Designing a minibinder for restriction endonuclease subunit R

The target is restriction endonuclease subunit R from Flavobacteriales, possibly a single domain of it.

Target sequence: MRNCPTFEIVIMKKLNLKKFDLKIKIKDNKRLIFDCIRNSYFHLTKEEWVRQNVIQTLINDYDIPKSKISVEKGFKINSLNKRFDIIVFNSENKINLLVECKSYDVQINQKTIDQILIYNQEIKSEFLFVTNGLKHIFLKFDNNIPIIIDNLPDYYSL

Starting binder: SAMERLRRRLRRVAERGYLRVARRFARALEDFLAAGMDLVSIHAEPDLDTGEDVNVTLDPEEAREIARELRELIREGRRELRRTGRKPLDE

All structures and binding effects described here are computed predictions, not measurements.

The first design changes the binder's Y to T at position 18, L to D at 39, E to S at 45 and D to Y at 90. Predicted binding is greatly reduced. Loop residue 18 lets go of target N3, C4 and P5, while strand residue 39 loses its backbone hydrogen bond to target M12 and its packing against M12 and K14. New hydrogen bonds from S45 to target T6 and from Y90 to target N3 and C4 apparently cannot compensate. The starting binder remains the running best.

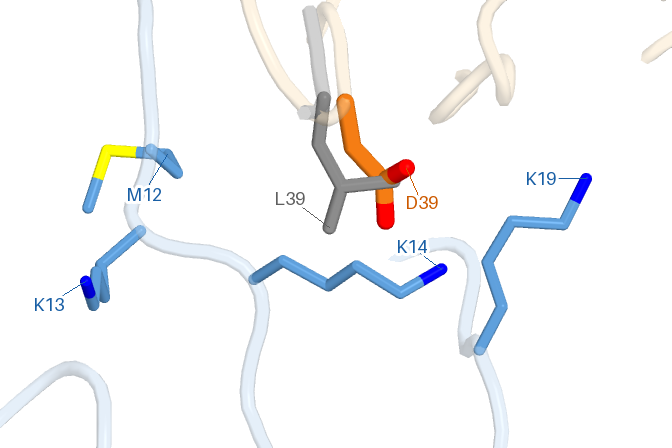
L to D at position 39 beside target M12, K14 and K19, with the old side chain gray, the new one orange and target residues blue. Only one of the repeated predictions is pictured each time, with dashes for its possible hydrogen bonds; the text counts only contacts that most of the models share.

Next come L to V at position 6, R to N at 16, V to W at 40 and I to N at 42, which are expected to reduce affinity sharply. On the binder's first strand, W40 gains contact with target I9 and I11, but polar N42 gives up isoleucine's hold on I9. The other substitutions alter first-helix residues that only graze the target. The whole binder shifts, and no single change can be blamed.

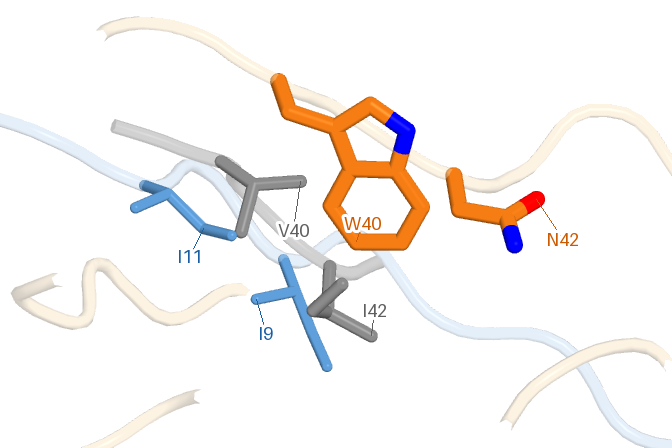
V to W at position 40 and I to N at 42 near target I9 and I11, with the old binder overlaid on the new pose.

With N to S at position 55, in the second strand, predicted binding is reduced. Serine still meets target K23 but lacks asparagine's hydrogen bond to the backbone of target I24, perhaps because it is too short.

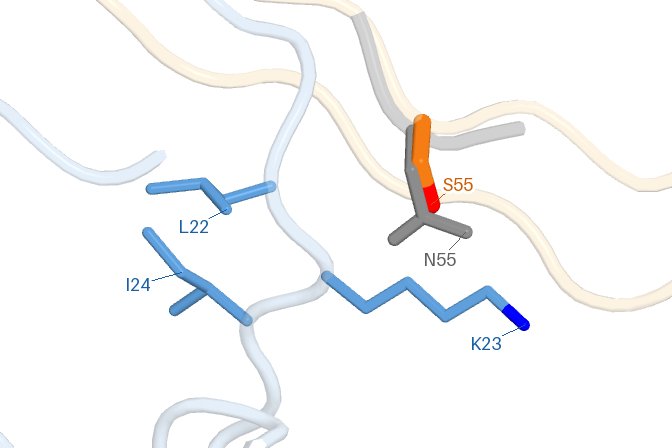
N to S at position 55, with target L22, K23 and I24.

H to L at position 43, in the first strand, is expected to reduce affinity. Leucine keeps the backbone hydrogen bond to target E8 and extends the packing from target I24 to E8 and I26. Some contacts elsewhere disappear, including binder A2 with target D21, but the cause is not clear.

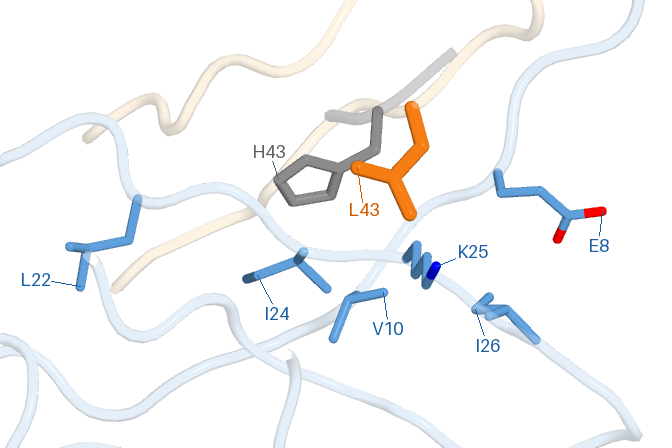
H to L at position 43, with target E8, I24 and I26.

Changing V to Y at position 21, in the second helix, leaves predicted binding essentially unchanged. Tyrosine keeps valine's contact with target F7, hydrogen bonds to its backbone and reaches target P5. Binder V13 loses contact with F7, among other rearrangements, so gains and losses may cancel. The substitution is not kept.

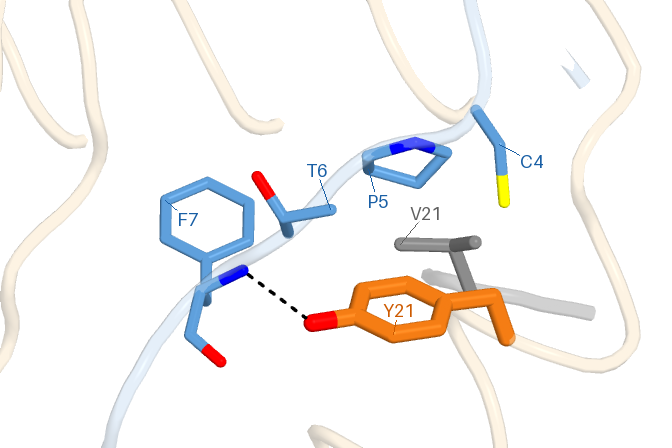
V to Y at position 21, with target P5 and F7.

S to P at position 41, in the first strand, is expected to reduce affinity substantially. Proline rests against target V10, I24 and W49 and retains a backbone hydrogen bond with V10, though serine's side-chain bond is gone. Its rigid ring and missing amide hydrogen generally suit strands poorly, which may be why nearby binder L39 stops packing against target M12.

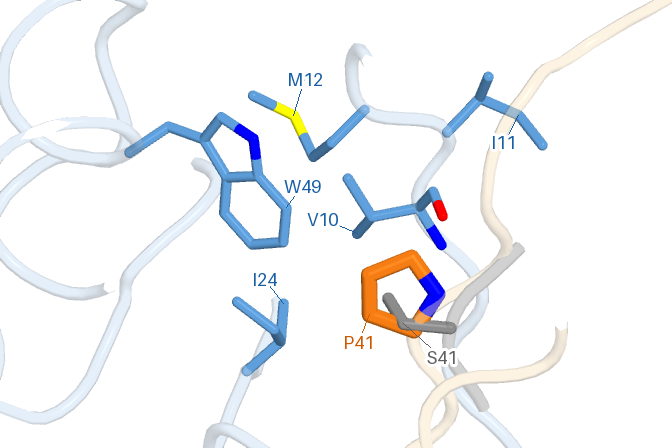
S to P at position 41, with target V10, I24 and W49.

In the third helix, E to W at position 62 reduces predicted binding. Glutamate forms a salt bridge with target K19, whereas uncharged tryptophan only brushes that lysine. Losing the charge pair is the likely cost.

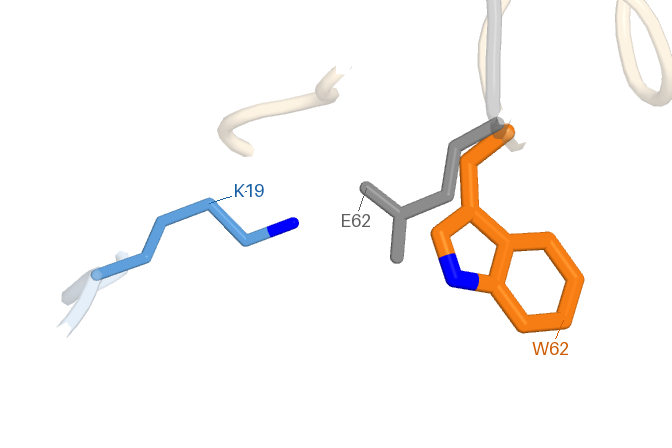
E to W at position 62, with target K19.

The next design makes H to F at position 43, and predicted binding is reduced. Phenylalanine preserves the backbone bond to target E8 and the contact with I24, adding packing against E8 and K25. As with leucine, more nonpolar contact brings no benefit, suggesting that histidine's compact, polar ring better suits a site beside charged residues.

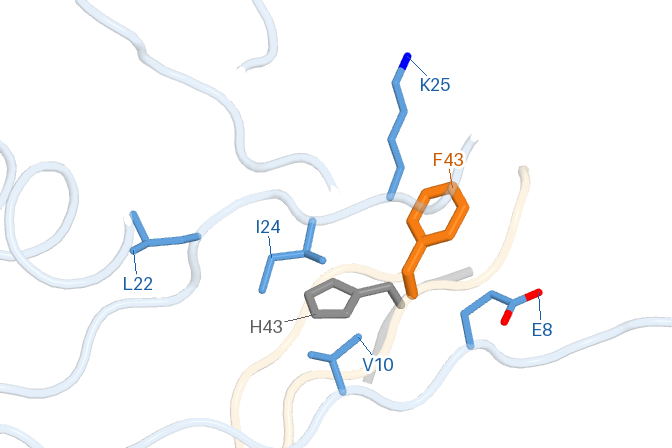
H to F at position 43, with target E8, I24 and K25.

With S to W at position 41, a large reduction in affinity is expected. Tryptophan keeps the backbone bond to target V10 and spreads over V10, M12 and I24, while binder H43 loses its own contact with I24. The bulky ring may be crowding its neighbors.

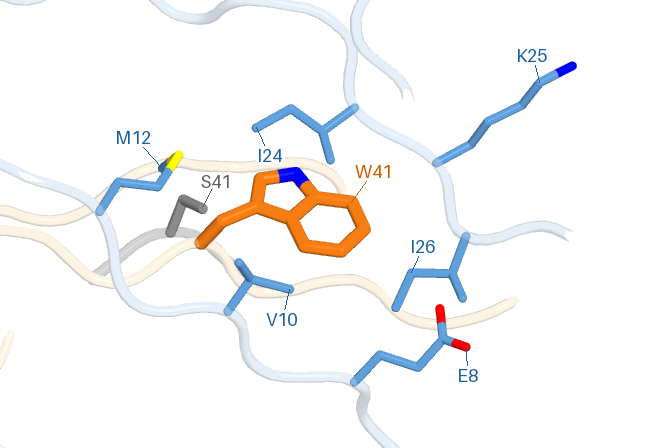
S to W at position 41, with target V10, M12 and I24.

S to A at position 41 is expected to enhance affinity. Alanine retains the backbone bond to target V10 and trades serine's side-chain hydrogen bond for contact with target I24. Binder F32 also picks up target I11. Taken with proline and tryptophan, this suggests a nonpolar site best served by a small residue that leaves the strand undisturbed. This design becomes the running best, and A41 carries forward.

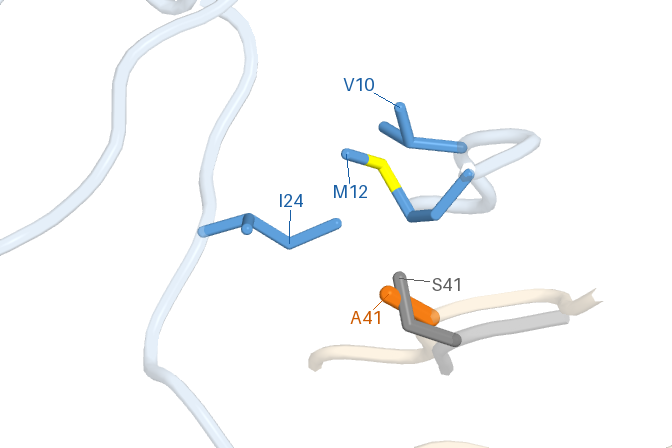
S to A at position 41, with target V10, M12 and I24.

On that background, L to W at position 39 reduces predicted binding. The backbone bond to target M12 survives, but the side chain leaves M12 and lies against target K14, L15, K19 and W49. The adjoining binder loop loses M37's contact with target I11 and D38's salt bridge to target K13, so the larger ring may unsettle this end of the strand.

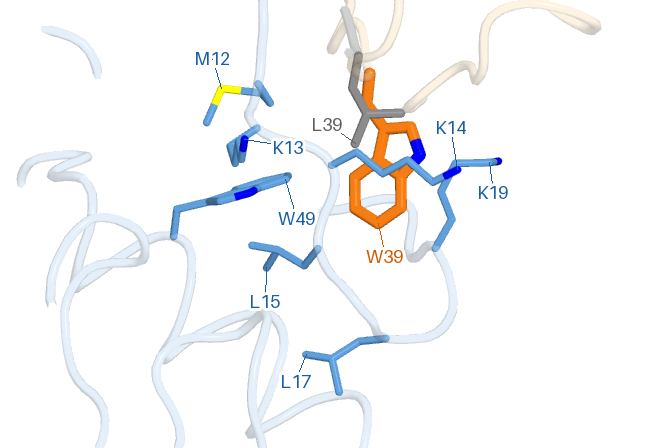
L to W at position 39, with target M12, K14, L15, K19 and W49.

Another design combines L to Q at position 39, A to Y at 41, V to R at 56 and D to P at 59. Predicted binding is sharply reduced. Q39 hydrogen bonds to the backbone of target F20 but gives up leucine's packing against M12 and K14. Y41 stretches across target V10 and I24 through I26, and positions 56 and 59 lose their faint contacts. Bulk at 41 is again a plausible problem, though it is not isolated here.

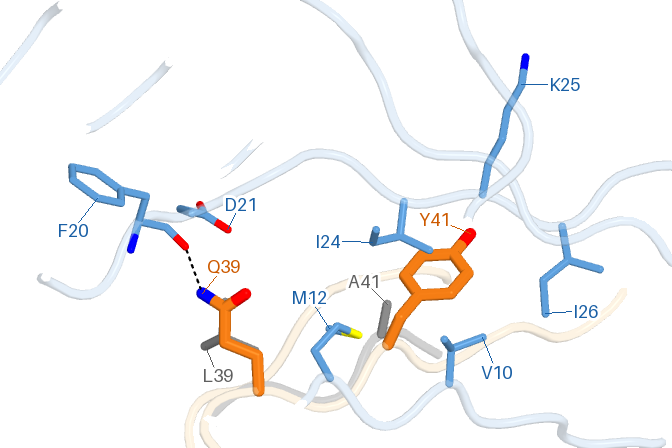
L to Q at position 39 and A to Y at 41 near target V10, M12, F20 and I24, with the old binder overlaid on the new pose.

Together, L to Q at position 39, A to Q at 41, N to Y at 55 and T to R at 57 are expected to reduce affinity greatly. In the running best, these residues hold both binder strands against the target, including its V10, M12, K19 and K23. The variant cannot be placed reliably on the target, so its new contacts are unknown.

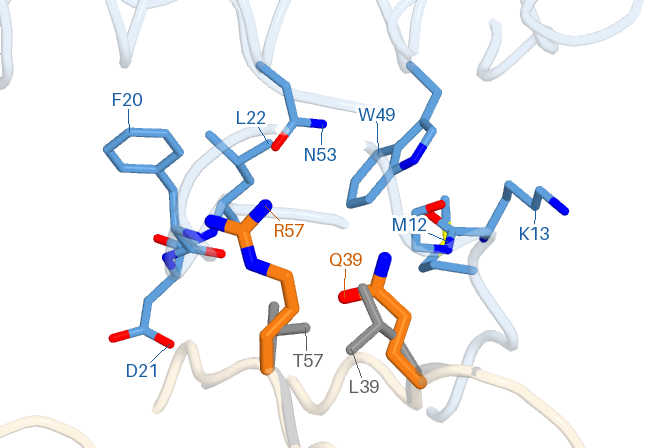
L to Q at position 39 and T to R at 57 near target M12, K14, F20 and D21, with the variant overlaid on the earlier design's pose.

With F to I at position 25, A to Y at 35, T to V at 57 and A to L at 67, predicted binding is improved. Valine resembles threonine in shape, with a methyl in place of the hydroxyl. On the second strand, V57 keeps the backbone bonds to target K19 and D21 and exchanges a hydrogen bond to target F20 for packing against F20 and D21. In the second helix, I25 covers target F7 and I9 as phenylalanine does, and binder A28 now reaches I9. Y35 and L67 make no lasting target contact, so any effect of theirs is probably indirect. The credit cannot be divided, and all four carry forward in the new running best.

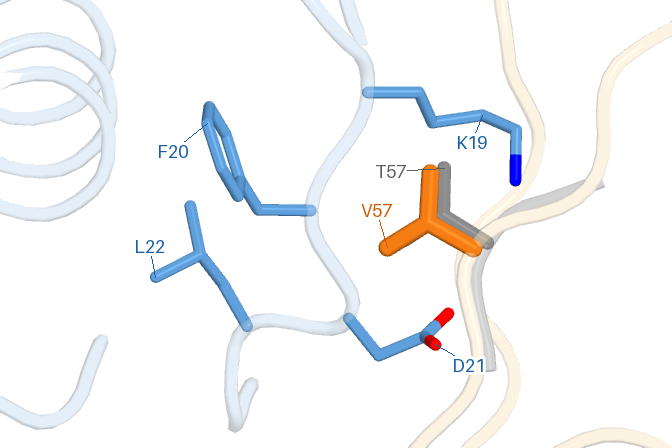
T to V at position 57, with target K19, F20 and D21.

The following design has D to E at position 38, H to R at 43, A to V at 44 and V to T at 57. A large drop in affinity is predicted. R43 gains a salt bridge with target E8 but leaves I24, E38 loses target M12, and T57 reverts to its earlier contacts. V44 only skims target F7, which also loses binder R9, L10 and V13. The extra bulk at 44 may disturb the cluster around F7, although the other substitutions could contribute.

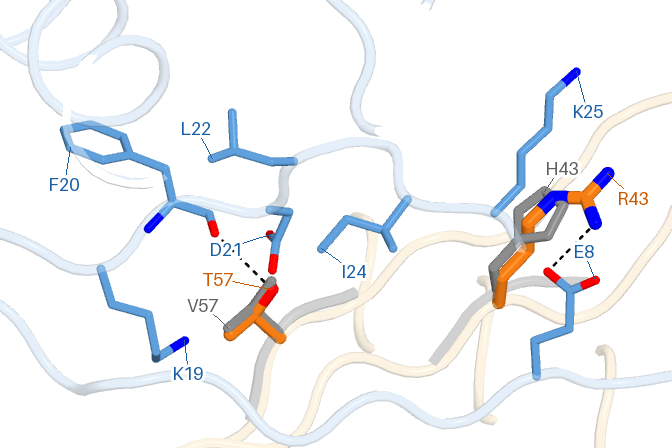
H to R at position 43 and V to T at 57, with target E8, K19, F20, D21 and K25.

Combining L to D at position 10, L to Y at 39, L to M at 48 and E to D at 62 strongly reduces predicted binding. The original residues meet target F7, M12, N3 and K19, respectively. Putting a charge beside the nonpolar F7 ring is one plausible liability, but the modelled complex is too uncertain to supply an explanation.

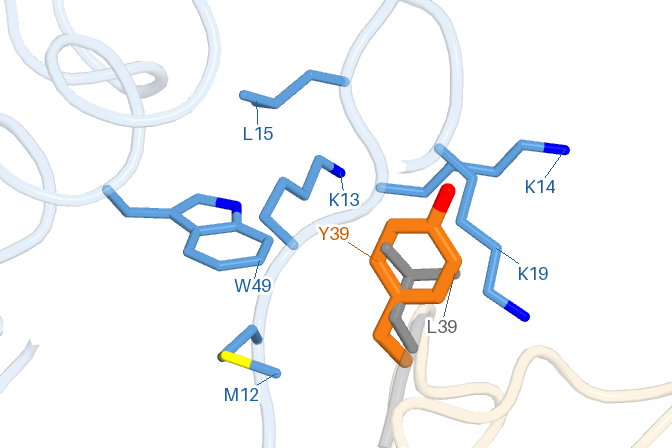
L to Y at position 39, with target M12, K14 and K19.

V to M at position 21, A to M at 28, F to H at 32 and V to A at 40 are expected to reduce affinity considerably. M21 moves from target P5 and F7 to C4. M28 and H32 still meet target I9 and I11, respectively, and position 40 stays marginal, but binder I25 loses I9. Longer side chains and a more polar ring may spoil the second helix's fit to this nonpolar surface.

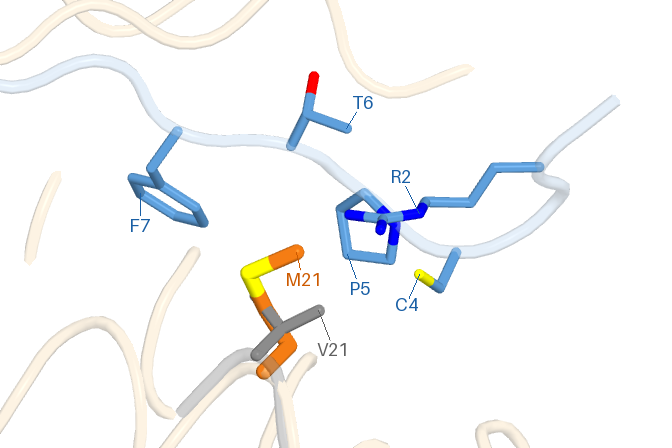
V to M at position 21, with target C4, P5 and F7.

The best design overall carries S to A at position 41, together with F to I at 25, A to Y at 35, T to V at 57 and A to L at 67. Its predicted binding is greatly improved over the start, and its interface is modelled with confidence.

Final binder: SAMERLRRRLRRVAERGYLRVARRIARALEDFLAYGMDLVAIHAEPDLDTGEDVNVVLDPEEAREILRELRELIREGRRELRRTGRKPLDE

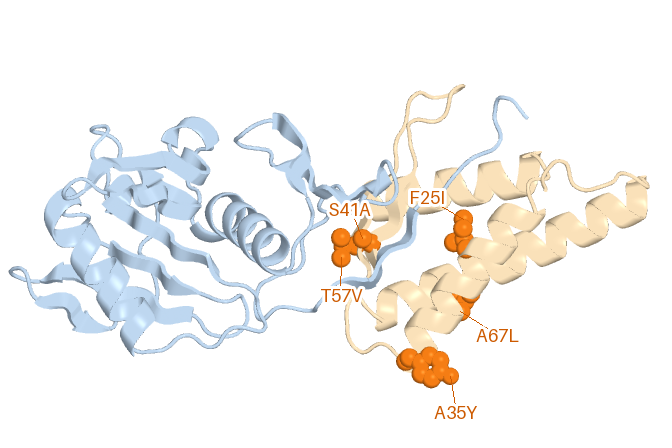
The whole final complex, with the target pale blue, the binder pale orange and side chains that differ from the start as orange spheres.

For this target, the predictions favor a binder that pairs backbone to backbone: positions 39, 41 and 43 with target M12, V10 and E8, supported by backbone bonds from position 57 to target K19 and D21. The preferred side chains are a medium-sized nonpolar leucine at 39, a small alanine at 41 and histidine at 43, along with asparagine at 55 and a glutamate at 62 to pair with target K19. Valine at 57 and isoleucine at 25 fit well, though they are favored only as part of a group.

The predictions also favor a largely nonpolar cover for target P5, F7, I9 and I11, supplied by binder positions 10, 13, 18, 21, 25, 28, 32, 42 and 44. They argue against proline or bulk at 41, tryptophan at 39 or 62, and leucine or phenylalanine at 43. Less directly, the combined substitutions warn against putting polar or charged residues in place of the nonpolar ones. A side chain that touches more of the target often lowers predicted affinity here, so fit appears to matter more than reach.